The target is a DUF1492 domain-containing protein, and the sequence used here may cover only one domain of it. Its site is a mostly helical surface that mixes leucines and tyrosines with charged side chains.

Target sequence: MDIRAKNYLQEVRELYLAAEQDEEVAQGYLLLAEKCKLKKYMELLEKARDKADQSAAVYNQRKQIVIEQIKELKYSVFVHVLMGIYVDFKMLKEIAYDEHISYQEVRGMHEPALKCFEEFHSDALDEWERGRH

The starting design is a helical minibinder of 87 residues: MTEDEKYEKAIEFLKKEIKNANKEAYKRVLEKAKDEEDKEEYLETLEAVLEIMEEALEKDVSPEEKLEHMGKIFGASRLIANQVARL

Predicted complex (target, then binder):
């Protein structure tokens, strides 16, 4: 069975990567606009800046919602595992080090943590799935 | 290899990549640009990328900071190369 929570939480990384890409484009046009005084680069910079600001806002809004949802889980180790993987983009070894547990314990907690998230936030997952389709 | 040596090697790699992309874009602009005003704007932009790169390489800053600057310049080089590729 697919774990709906995994797909829902992975969107945070997807939005982060999109925001980073848009920021890189804006920075490229900023360099060109500062060095080359052509009006087209000022216009391209304005558009790229607006898009990057929008993408960052979307990412930050989703990130904050997800942080709050994860923190509502009753088991702190599940909170730390999900925060580490889906918000902080940590490797499982780093999470294990930070939590003072073995890599195998972190690995074994991942699916139970996702199922706990699914049960607690089933309404959010249902709404999200309706918007995807 | 020291951390500084890694940064300097990456800087040299990006320098080569920027120069090569610039050279290929320059040739394509000369061969394909039909509007004289567009042609002049593309060539000015390609020269600006090289000038920005030389200024960054001459700054008295750490190799790490220099590499960060070179990464941004490579991004700008990619933007103009992509525009030129559509000619």
């Amino acid at each position: 069975m697919d774990i709906r929570a995994k797909n829902y939480l992975q969107e945070v990384r997807e939005l982060y990567l999109a925001a980073e890409q848009d920021e890189e484009v804006a920075q490229g046009y900023l360099l060109l606009a500062e060095k080359c005084k052509l009006k087209k680069y000022m216009e391209l910079l304005e558009k790229a800046r607006d898009k990057a600001d929008q993408s960052a806002a979307v990412y930050n809004q989703r990130k904050q919602i997800v942080i709050e949802q994860i923190k509502e889980l009753k088991y702190s180790v599940f909170v730390h595992v999900l925060m580490g993987i889906y918000v902080d983009f940590k490797m499982l070894k780093e999470i294990a080090y930070d939590e003072h547990i073995s890599y195998q314990e972190v690995r074994g907690m991942h699916e139970p943590a996702l199922k706990c998230f699914e049960e607690f936030h089933s309404d959010a997952l249902d709404e999200w799935e309706r918007g995807r389709h | 290899m020291t951390e500084d040596e890694k940064y300097e090697k990456a800087i040299e790699f990006l320098k080569k990549e920027i120069k090569n992309a610039n050279k290929e874009a320059y040739k394509r602009v000369l061969e394909k640009a039909k509007d004289e005003e567009d042609k002049e704007e593309y060539l000015e932009t390609l020269e600006a990328v090289l000038e920005i790169m030389e200024e960054a390489l001459e700054k008295d800053v750490s190799p790490e900071e220099k590499l960060e600057h070179m990464g941004k310049i490579f991004g700008a080089s990619r933007l103009i190369a992509n525009q030129v590729a559509r000619l």

All structures and binding effects described here come from computation, not measurement. Each candidate is made from, and compared with, the best design so far, called the baseline.

We begin with Ile52Trp, in the binder's second helix. This variant's predicted grip on the target is looser than before. Tryptophan is much bulkier than isoleucine, but neither design can be placed reliably on the target, so contacts cannot explain the result. The starting design remains the baseline.

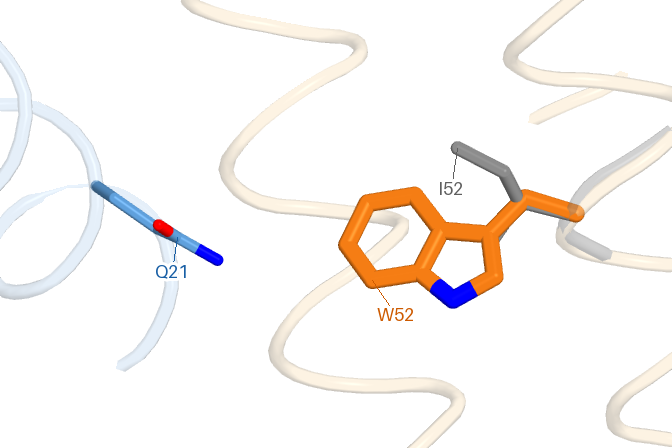
Ile52Trp near target Gln21, with the old binder laid onto the new pose, the old side chain gray, the new one orange and the target's residues blue. These views use one predicted model apiece and draw its polar contacts as dashes; the text counts only contacts that most of the models share.

Next is Ala76Arg, in the third helix, for which the model expects binding to fall. A methyl group gives way to a long, positively charged side chain. With the docking still uncertain, we cannot say what the arginine meets, and alanine stays.

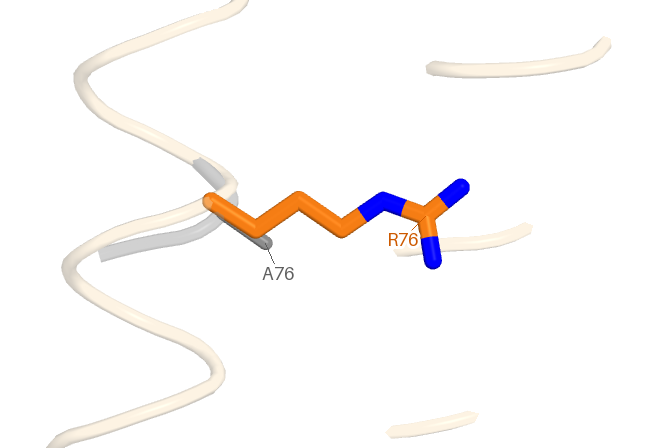
Ala76Arg, with the old binder laid onto the new pose and no target residue close enough to draw.

Glu41Ala/Glu44Pro/Glu51Met/Leu79Val alters both the second and third helices. The predicted effect on affinity is detrimental. Proline tends to disrupt a helix, and three negative charges disappear, but without a dependable complex these are only possible causes. The baseline is unchanged.

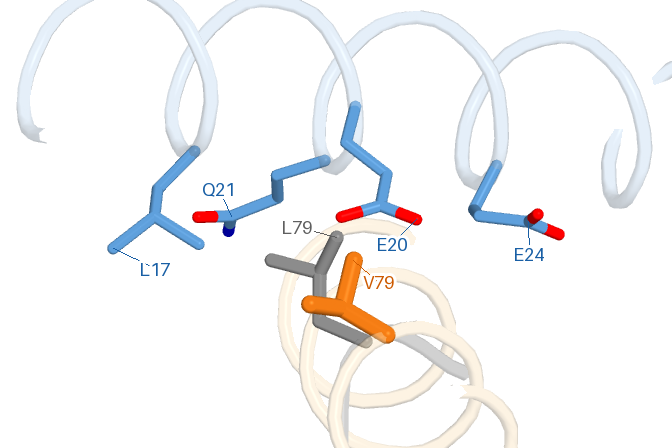
Leu79Val near target Leu17, Glu20, Gln21 and Glu24, with the old binder laid onto the new pose.

The Glu58Lys/Ile80Val variant is predicted to show weaker binding than the baseline. It reverses a charge on the second helix and shortens a hydrophobic side chain on the third. Again there are no trustworthy contacts to interpret, and the pair is dropped.

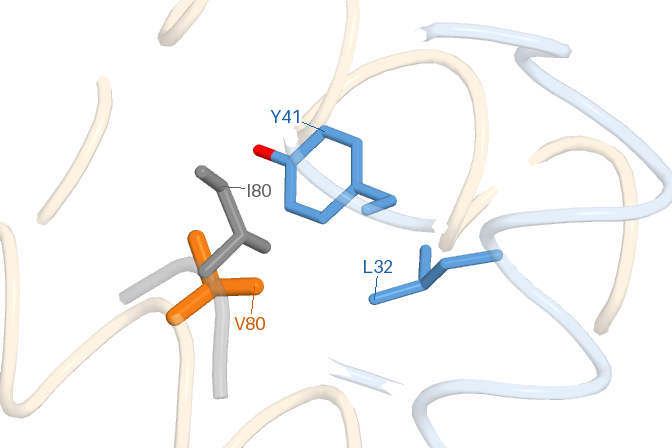
Ile80Val with target Leu32 and Tyr41.

Assuming the binder acquires Gly75Thr, in the third helix, the complex is predicted to be more stable. A well-defined binding arrangement now appears, with Thr75 resting against target Glu24. Glycine has no side chain to pack and makes a helix flexible, so threonine may both supply a contact and steady the backbone. This becomes the baseline.

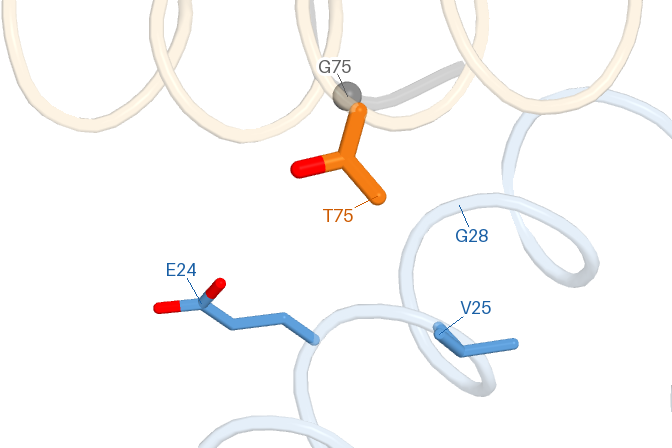
Gly75Thr with target Glu24, Val25 and Gly28.

In the Glu41Val/Glu51Trp variant, the modelled bond with the target is far weaker than in the baseline. Both glutamates lie on the second helix: Glu41 touches target Leu38 and forms a salt bridge with target Lys40, while Glu51 lies against target Lys35 and pairs with its charge. Neutral replacements cannot make those bridges, which may be why the variant has no clear docking. It is discarded.

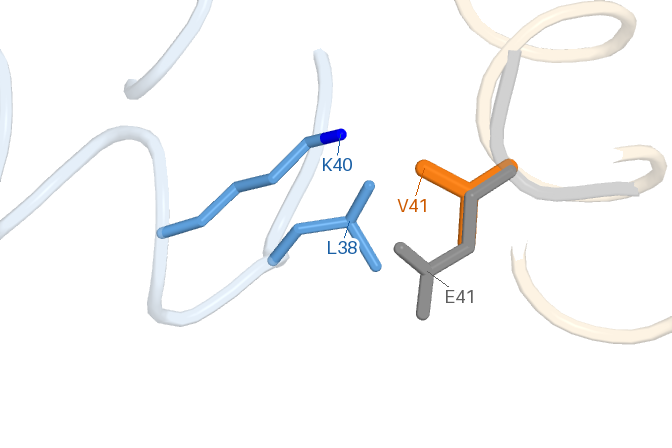
Glu41Val with target Leu38 and Lys40, the variant laid onto the earlier design's pose.

With Glu51Trp alone, the computed grip is looser than the baseline's. Giving up the salt bridge to target Lys35 for a bulky ring is enough to make the placement uncertain, so Glu51 stays. The setback is smaller than with both substitutions, suggesting that Glu41Val adds a cost of its own.

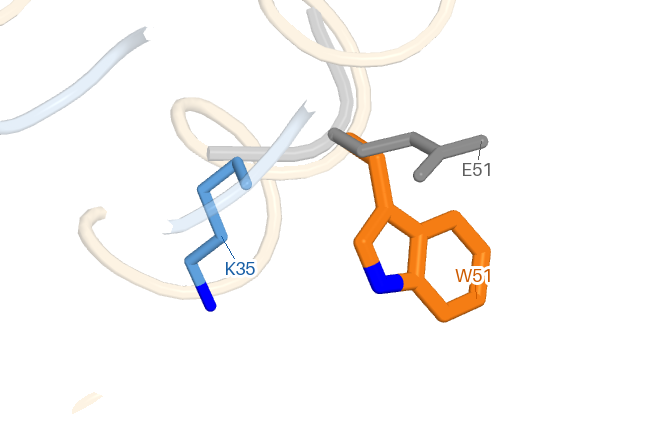
Glu51Trp with target Lys35.

For Ile52Leu, the model expects binding to rise. Both side chains lie against target Lys35, and elsewhere binder Ile80 loses contact with target Leu32 and Tyr41, so the contacts offer no obvious explanation. Leucine favors helices more than isoleucine does and may fit better without adding tryptophan's bulk. Leu52 is carried forward.

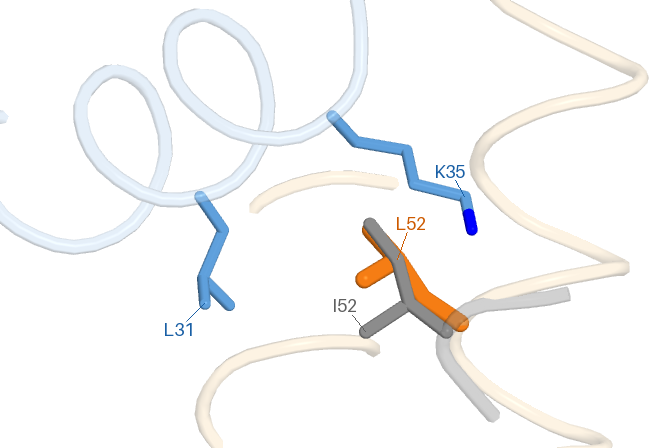
Ile52Leu with target Leu31 and Lys35.

Ala48Trp/Leu79Met changes one residue each on the second and third helices. Its expected effect on affinity is strongly detrimental. In the baseline, Ala48 sits against target Lys35, and Leu79 covers target Gly28 and Tyr29; the variant cannot be positioned with confidence. Tryptophan may be too large for alanine's space, although its effect is not isolated. Neither substitution is kept.

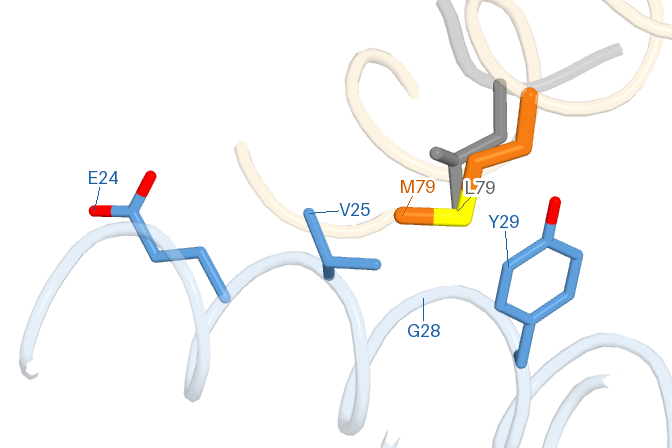
Leu79Met with target Glu24, Val25, Gly28 and Tyr29.

The Glu51Gln/Leu79Met variant is expected to show weaker binding than the baseline. Gln51 still touches target Lys35 but has no charge for a salt bridge. Met79 keeps leucine's partners and adds target Val25, while binder Ile80 regains target Leu32 and binder Ala76 leaves target Gly28. The lost charge pair is a plausible cause, consistent with Glu51Trp, though methionine may share the blame. The baseline stands.

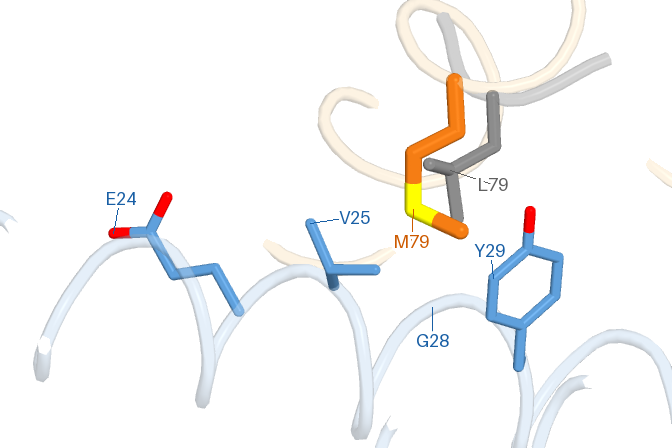
Leu79Met beside target Glu24, Val25, Gly28 and Tyr29.

If the binder acquires Glu3Lys/Thr45Ser/Gln83Glu, one substitution per helix, the modelled complex will be more stable. Position 3 has no lasting contact with the target either way. Ser45 keeps threonine's hydrogen bond and packing with target Tyr41 but no longer reaches target Leu32. Gln83 only grazes the target, whereas Glu83 forms a salt bridge with target Lys40.

Elsewhere, binder Glu41 gives up its own bridge to that lysine and binder Thr75 leaves target Glu24, while binder Glu44 and Ile80 meet target Leu38 and Leu32, respectively. Position 83 may be the better place from which to pair with the lysine, but no single substitution can be credited. All three enter the baseline.

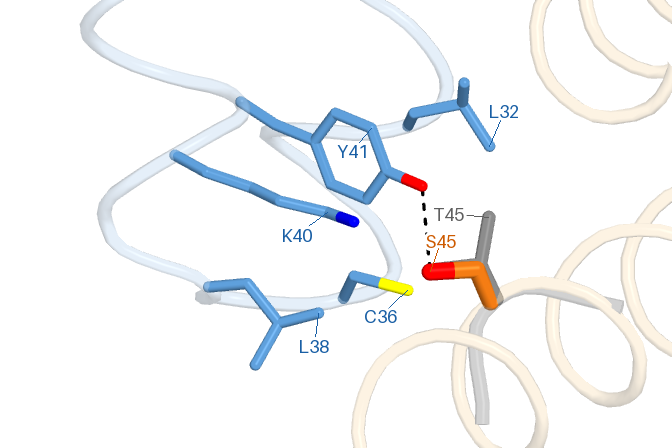
Thr45Ser with target Leu32, Cys36, Leu38, Lys40 and Tyr41.

In the Glu44Trp/Ala76Val variant, the predicted bond with the target is weaker than in the baseline. Trp44 touches target Cys36 as well as Leu38, and Val76 adds target Leu31 to Gly28 and Leu32. Meanwhile the bridge to target Lys40 passes from binder Glu83 back to Glu41. The larger side chains may shift the binder, a reminder that extra contact need not mean a better fit. Both are dropped.

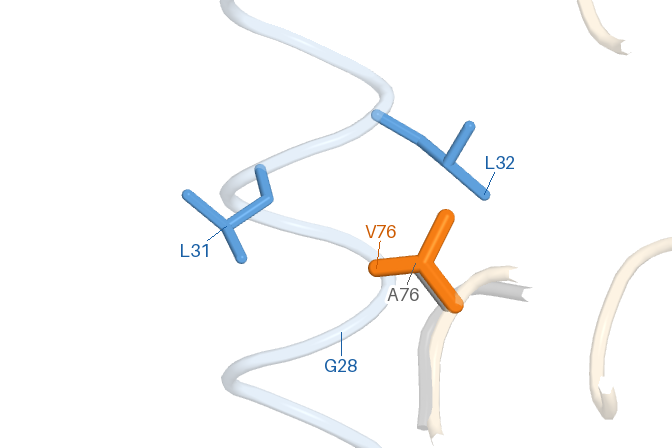
Ala76Val with target Gly28, Leu31 and Leu32.

The Glu44Ile/Ile80Val variant's computed grip is tighter than before. Ile44 lies against target Cys36 and Leu38, where glutamate reaches only the leucine, and Val80 preserves the contact with target Leu32. A medium-sized hydrophobic residue plausibly suits the nonpolar patch facing position 44. However, Trp44 reaches the same partners, so these contacts alone do not explain the gain, and valine may contribute. Both substitutions are kept.

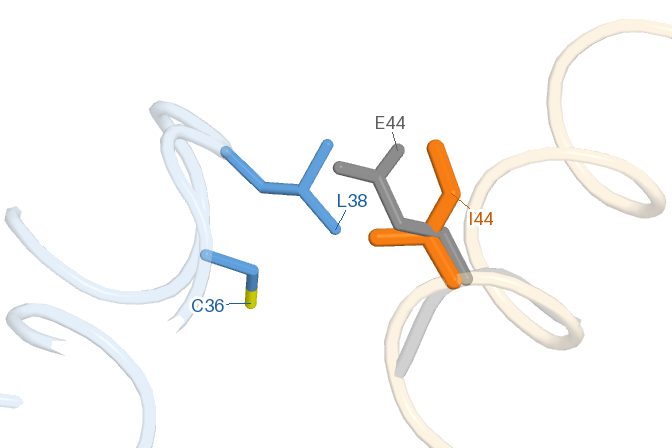
Glu44Ile with target Cys36 and Leu38.

For Glu41Met/Ile44Gln/Leu52Gly/Leu79Phe, the model expects binding to fall sharply. All four original residues touch the target: Glu41 at its Leu38, Ile44 at its Cys36 and Leu38, Leu52 at its Leu31 and Lys35, and Leu79 at its Gly28 and Tyr29. The variant has no reliable placement. Glycine removes packing, glutamine adds polarity and phenylalanine adds bulk, and any of the changes could matter. The baseline is retained.

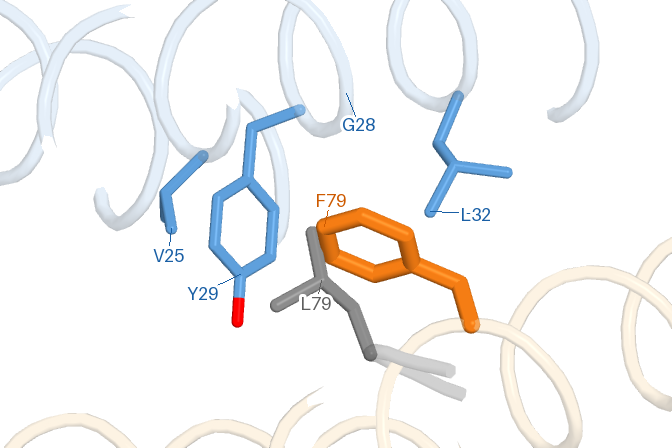
Leu79Phe with target Val25, Gly28, Tyr29 and Leu32.

Ala48Lys/Glu51Ala/Glu55Gln runs along one face of the second helix. Its predicted effect on affinity is strongly detrimental. Both glutamates form salt bridges with target Lys35, and neither replacement keeps a steady contact. Lys48 touches target Cys36 but also puts a positive charge beside target Lys35.

The interface rearranges: binder Ile44 loses its partners and Ala76 leaves target Gly28. New contacts from binder Glu41, Thr75 and Leu79 to target Lys40, Glu24 and Leu32, respectively, apparently do not compensate. Trading attraction for repulsion around target Lys35 is the likely problem, and the candidate is set aside.

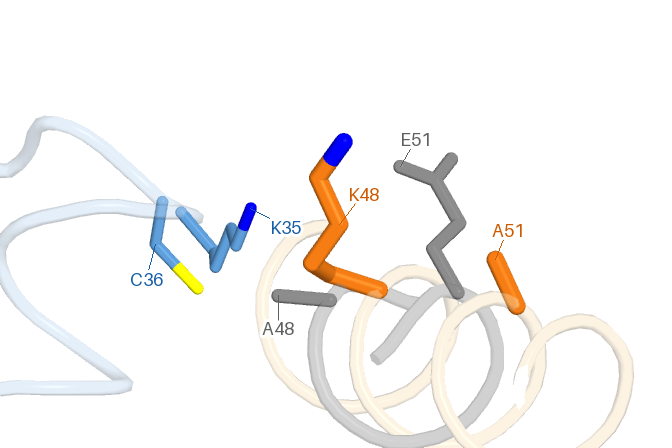
Ala48Lys and Glu51Ala with target Lys35 and Cys36.

The Glu8Lys/Glu37Lys/Tyr42Leu/Glu68Lys variant is predicted to show stronger binding than the baseline. The three charge reversals, one per helix, fall at positions with no persistent target contact, and residue 42 only brushes target Lys40 before and after. Contacts do not explain the gain; altered overall charge or helix stability might. All four are adopted.

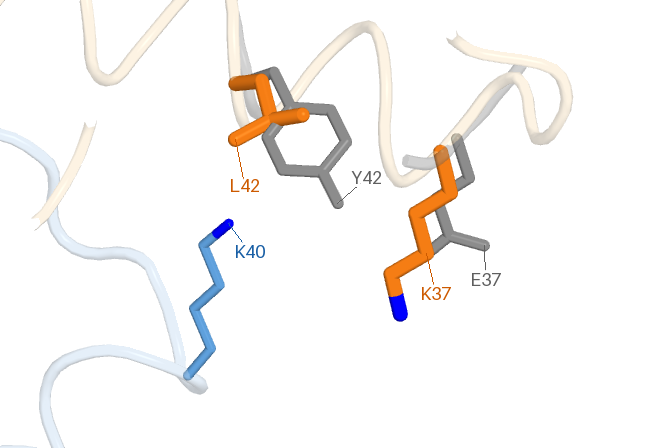
Tyr42Leu and Glu37Lys with target Lys40.

This last candidate is the best overall, with a confidently modelled interface and far better predicted binding than the start. It carries Glu3Lys/Glu8Lys/Glu37Lys/Tyr42Leu/Glu44Ile/Thr45Ser/Ile52Leu/Glu68Lys/Gly75Thr/Ile80Val/Gln83Glu.

Final sequence: MTKDEKYKKAIEFLKKEIKNANKEAYKRVLEKAKDEKDKEELLISLEAVLELMEEALEKDVSPEEKLKHMGKIFTASRLVANEVARL

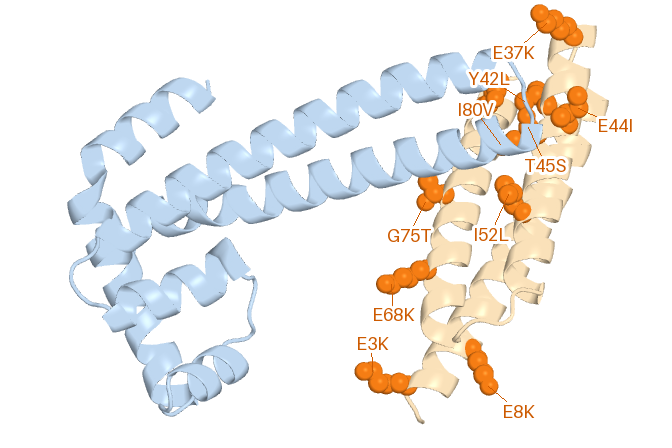
The whole final complex, with the target pale blue, the binder pale orange and side chains that differ from the start as orange spheres.

Against this target, the predictions favor a binder whose second and third helices combine acidic residues with compact packing. Glutamates at binder positions 51 and 55 pair with target Lys35, and another at 83 pairs with target Lys40. On the second helix, Glu41 rests against target Leu38 and Lys40, hydrophobic Ile44 meets target Cys36, and the hydroxyl-bearing Ser45 hydrogen-bonds to target Tyr41. Small Ala48 and aliphatic Leu52 flank target Lys35. On the third helix, threonine is preferred to glycine at 75, beside target Glu24, while nonpolar Ala76, Leu79 and Val80 cover target Val25, Gly28, Tyr29 and Leu32.

The predictions argue against tryptophan at binder positions 51 and 52. On the less direct evidence of combined substitutions, they also disfavor enlarging the alanines at 48 and 76, replacing Leu79, and removing acidic partners or adding positive charge around target Lys35.